Side-chain swaps in a minibinder against a Pseudomonas aeruginosa cyclic nucleotide-binding domain-containing protein

Target sequence: YTLLQRCPLLHGLPDLLRHVATHASERRLRDKDVLFLKHDPEDFIGLVLGGHLYTVLYGPDGRELIVNDIRPGEVIGETALIQPNRRETSAYASGAASVLILHRRHFAPLIADTEFLNRAPAQAW

Starting binder: MVLKSDEEYRELLERLRRQEQRRLEEAARSGDRRGARIALILAAFKAVAIELAERELAEFRRRTGQ

All structures and outcomes described here were computed, and none was measured.

1. In the R33N/A44H design, predicted recognition of the target was far poorer. On binder helix 2, R33 had touched target W125, and A44 had sat against target L16 and V20. The variant could not be placed reliably. Histidine may have been too bulky or polar for that patch, though its effect was not isolated.

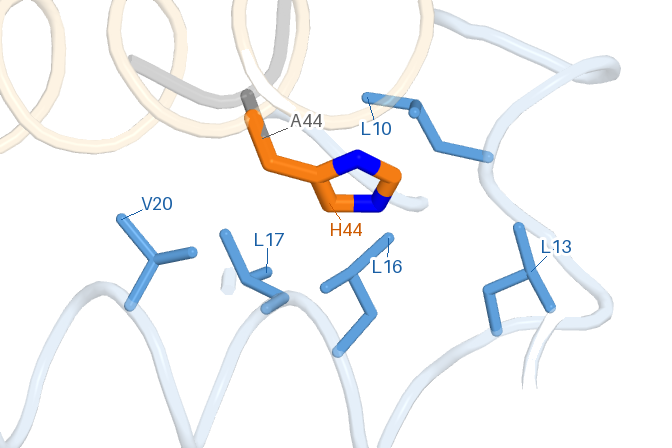
A44H near target L13, L16, L17 and V20, with the old side chain gray, the new one orange and target residues blue. Throughout, dashed lines are the polar contacts of just the one model drawn; a bond that most other predictions lack is treated as absent in the text.

2. Relative to the parent sequence, L3Q/F45D greatly reduced predicted binding. Binder loop residue L3 had only grazed the target, whereas F45 on helix 2 had nestled among target I45, G46, L47 and L100 to L102. No dependable pose emerged, probably because aspartate brought a charge to this hydrophobic site.

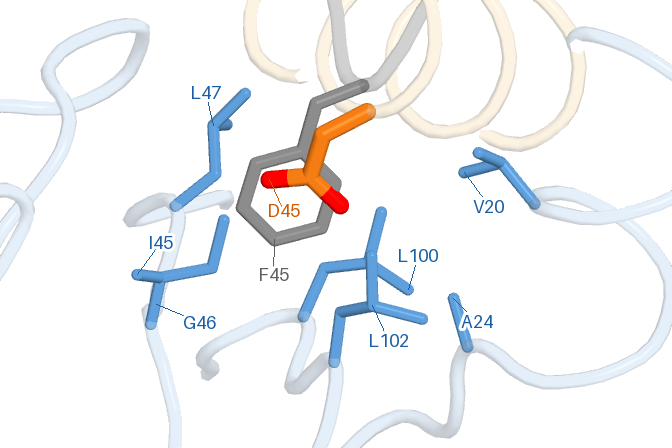
F45D overlaid on the parent pose, with target I45, L47, L100 and L102.

3. Against V2K/L40K, the parent sequence was predicted to be much the better binder. The binder's loop lost the contacts of V2 with target G50, A96 and A97. On helix 2, K40 kept target L9 and hydrogen-bonded to the target L117 backbone, but binder I38 left target I111. Either lysine may have been a poor substitute for a nonpolar residue.

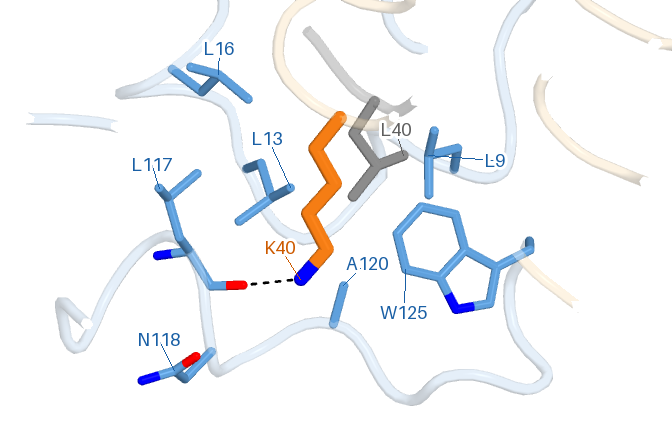
L40K with target L9, L13 and L117.

4. Once M1R/R33M was in the sequence, computed affinity was far lower. The binder's first residue lost its backbone hydrogen bond to target E26, and position 33 traded target W125 for L9. The pose moved and binder V2 lost its contacts, suggesting that the N-terminal loop had come loose.

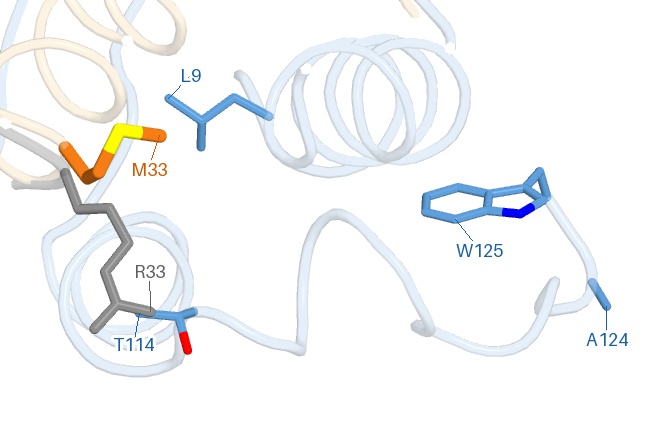
R33M with target L9 and W125.

5. With L12I/R37E, the modelled grip on the target was much worse. L12 on binder helix 1 had touched target P72. R37 on helix 2 had lain against target I111, T114 and L117 and donated a hydrogen bond to the I111 backbone. Glutamate cannot donate that bond, a possible cause, although the new pose was too uncertain to interpret.

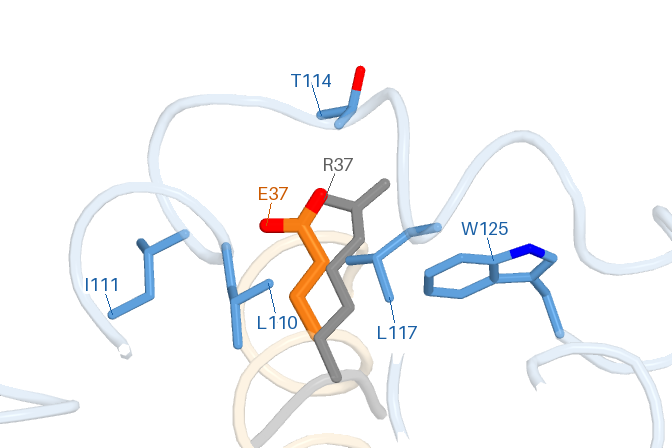
R37E with target I111, T114 and L117.

6. When R37M/L52I was introduced, the predicted complex was tighter, and this design became the parent sequence. Binder M37 gave up the hydrogen bond but lay against target L110, I111 and L117. Further along helix 2, I52 kept target L100 and added target L49, while binder I41 gained target F107. Flexible, uncharged methionine plausibly suited this nonpolar surface, but either swap could have supplied the gain.

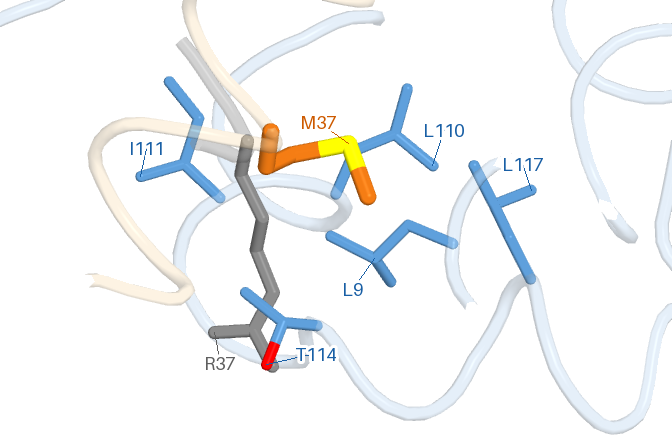
R37M with target L110, I111 and L117.

7. In the Q19H/A44E design, predicted recognition was poorer. Binder position 19, on helix 1, lost only a marginal contact with target G73. Binder E44 touched target L16 and L17 but no longer V20, and the salt bridge from binder R23 to target E78 disappeared. A carboxylate among leucines was the likelier liability.

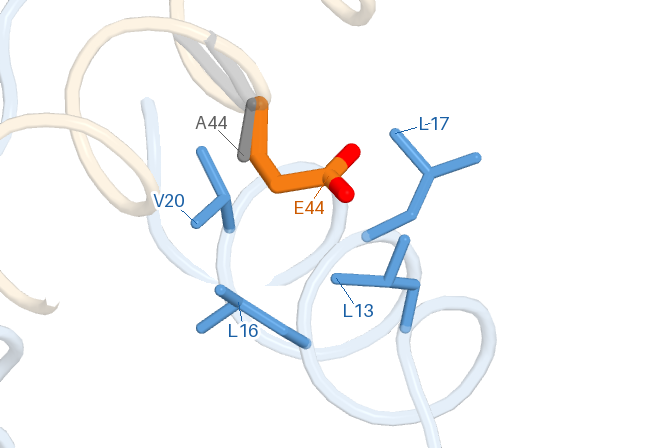
A44E with target L16, L17 and V20.

8. Compared with the parent sequence, L12Y/M37L sharply reduced modelled binding. Binder Y12 lost target P72, and L37 retained only target L117. The binder shifted, and its R15 and L16 also lost contacts. Tyrosine may have been too large, or branched leucine unable to match methionine's reach.

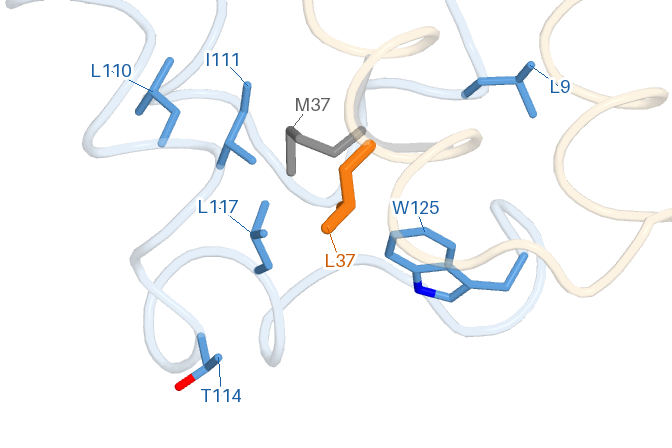
M37L with target L110, I111 and L117.

9. Set beside L40F/F45K, the parent sequence was expected to bind far better. Binder L40 had touched target L9, and F45 had filled the site around target L47 and L100. The variant had no trustworthy placement. As with aspartate, a charge at position 45 was the probable cause, leaving the effect of F40 unknown.

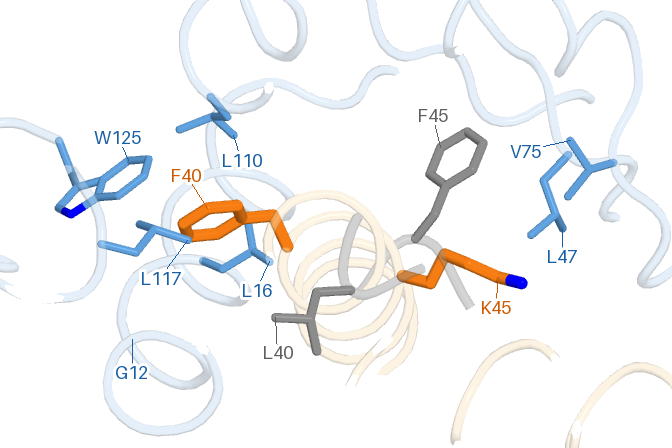
L40F/F45K overlaid on the parent pose, with target L16, L47, V75 and L117.

10. With L16N/F45L in place, predicted affinity was much lower. On binder helix 1, N16 lost the leucine's contacts with target L47 and G73. In a shifted pose, binder L45 reached target V20, I45 and L100 but not G46, L47, I101 or L102. Hydrophobicity alone seemed unable to replace the ring, although L16N may have shared the blame.

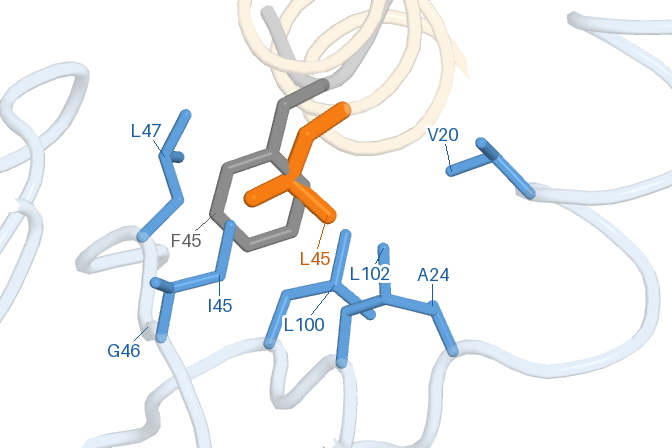
F45L with target V20, I45, L47 and L100.

11. With L3F/A47I, the binder was predicted to hold the target far less well. Its F3 lost the loop contact with target G50. I47 on helix 2 met target L17 more fully than alanine had, yet binder L12, L16 and R23 all lost interactions. Added bulk at either site may have disturbed the seating of helix 1.

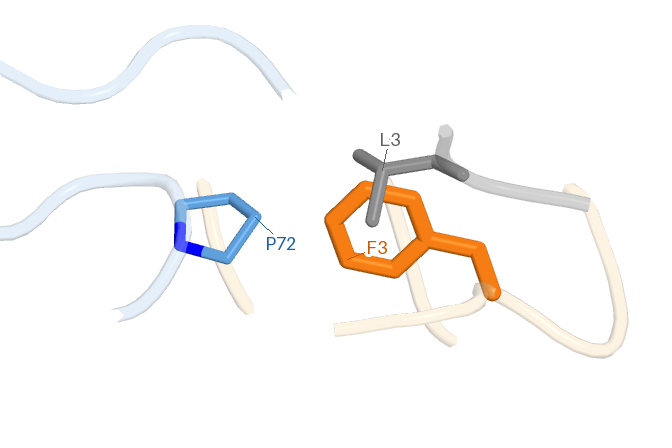
L3F with target P72, the parent binder overlaid on the variant's pose.

12. When L12V/R34D was introduced, the modelled complex was far weaker. Binder V12 still touched target P72. On helix 2, R34 had hydrogen-bonded to the target I82 backbone and rested on target I111, whereas D34 only brushed I111 and the pose moved. This pointed to aspartate, which is short and cannot donate that bond.

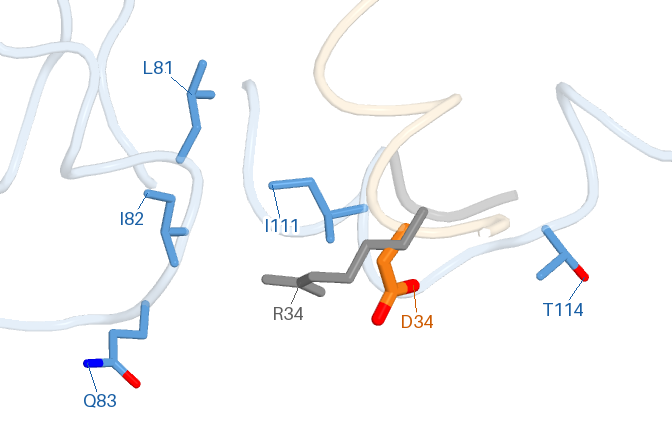
R34D with target L81, I82 and I111.

13. In the I38L/L42V design, computed recognition was much poorer. On binder helix 2, I38 had contacted target L81 and I111, and L42 had contacted target V75 and L81. No reliable complex was obtained. Both swaps preserved hydrophobicity, so shape probably mattered at one or both positions.

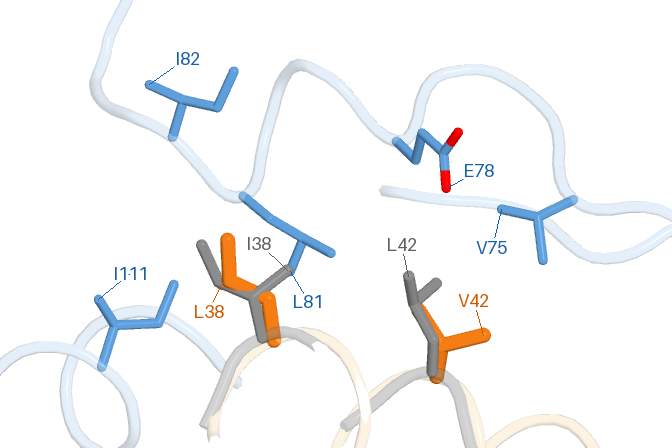
I38L/L42V with target V75, L81 and I111.

14. Relative to the parent sequence, L24D/A49S strongly reduced predicted binding. D24 on binder helix 1 lost faint contacts with target L10 and L13, while S49 on helix 2 still met target L47. The binder also lost its R23 salt bridge and the hydrogen bond from K46 to target G73. Polar groups near leucines may have been costly, but the contacts did not fully explain so large a drop.

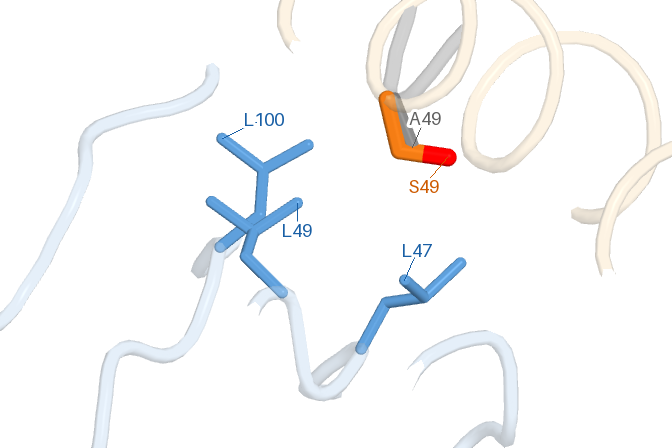
A49S with target L47, L49 and L100.

15. Against L12F/A49L, the parent sequence was by far the better predicted binder. Binder L12 and A49 had rested on target P72 and L47, respectively, and the variant's placement was uncertain. Both swaps added volume, perhaps more than the interface could accommodate.

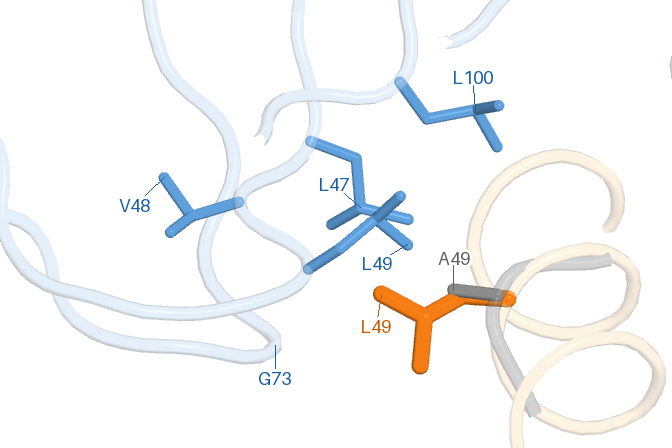
A49L with target L47, L49 and L100.

16. Once V2Y/K46F was in the sequence, predicted affinity was higher, and both swaps were carried forward. In the binder's loop, Y2 exchanged valine's contacts for a hydrogen bond to target E26 and contact with target S98. On helix 2, F46 gave up the bond to the target G73 backbone, kept target L47 and added V75. The new polar bond, the wider nonpolar contact or both could have been responsible.

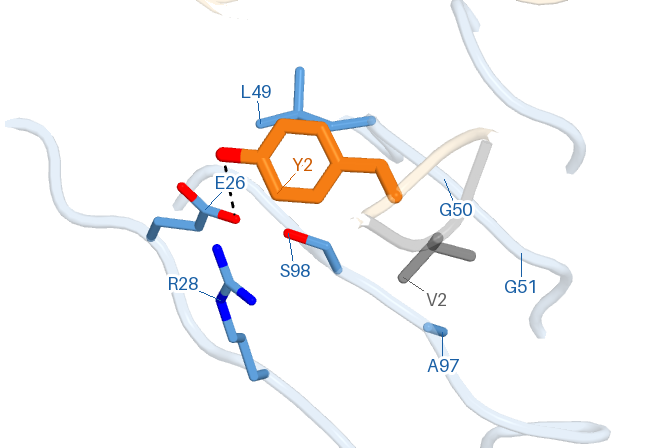
V2Y with target E26, G50, A97 and S98.

17. With Q19E/L40Q, the modelled grip was about the same, and the parent sequence was retained. Binder position 19 stayed marginal beside target G73. Binder Q40 left target L9 and only skimmed L13 and L16, while binder R34 gained a salt bridge to target E115. Both positions appeared tolerant of these swaps, unless gains and losses cancelled.

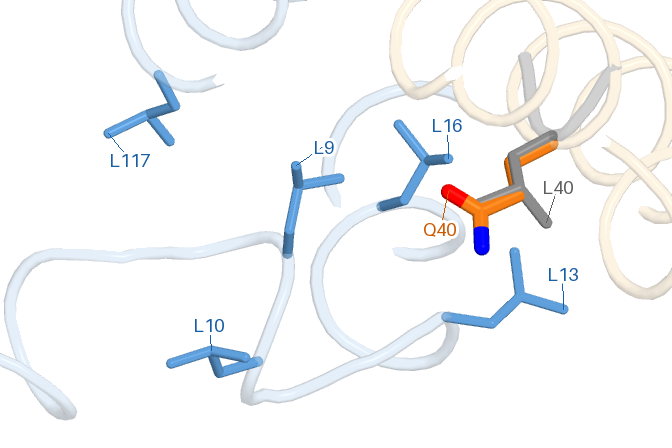
L40Q with target L9, L13 and L16.

The best design overall was design 16, which carried V2Y/R37M/K46F/I52 in place of the starting V2, R37, K46 and L52. It had a confidently modelled interface and was predicted to bind far better than the starting binder.

Final binder: MYLKSDEEYRELLERLRRQEQRRLEEAARSGDRRGAMIALILAAFFAVAIEIAERELAEFRRRTGQ

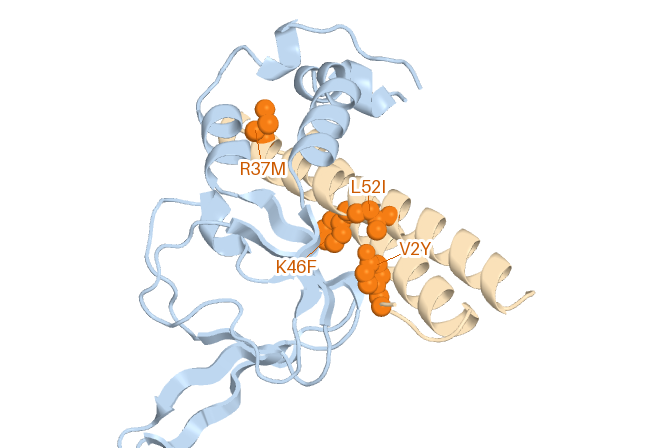
The final complex, with the target pale blue, the binder pale orange and the side chains changed by V2Y/R37M/K46F/L52I as orange spheres.

The predictions favored a closely fitted hydrophobic face on binder helix 2, although swaps came in pairs and each preference remained an inference. Aromatic F45 and F46 covered the target strand around L47, while M37, I38, I41 and L42 met the target helices bearing L81, L110 and I111. Small alanines suited binder positions 44 and 49, and nonpolar V48 and I52 reached target L100. Around this core, the models favored leucines at binder positions 12 and 16, and hydrogen-bond donors Y2 and R34 facing target E26 and I82. They disfavored designs with charge or a smaller side chain at binder position 45, bulk or polarity at 44 and 49, acids at 34 and 37, or altered branching at 38 and 42.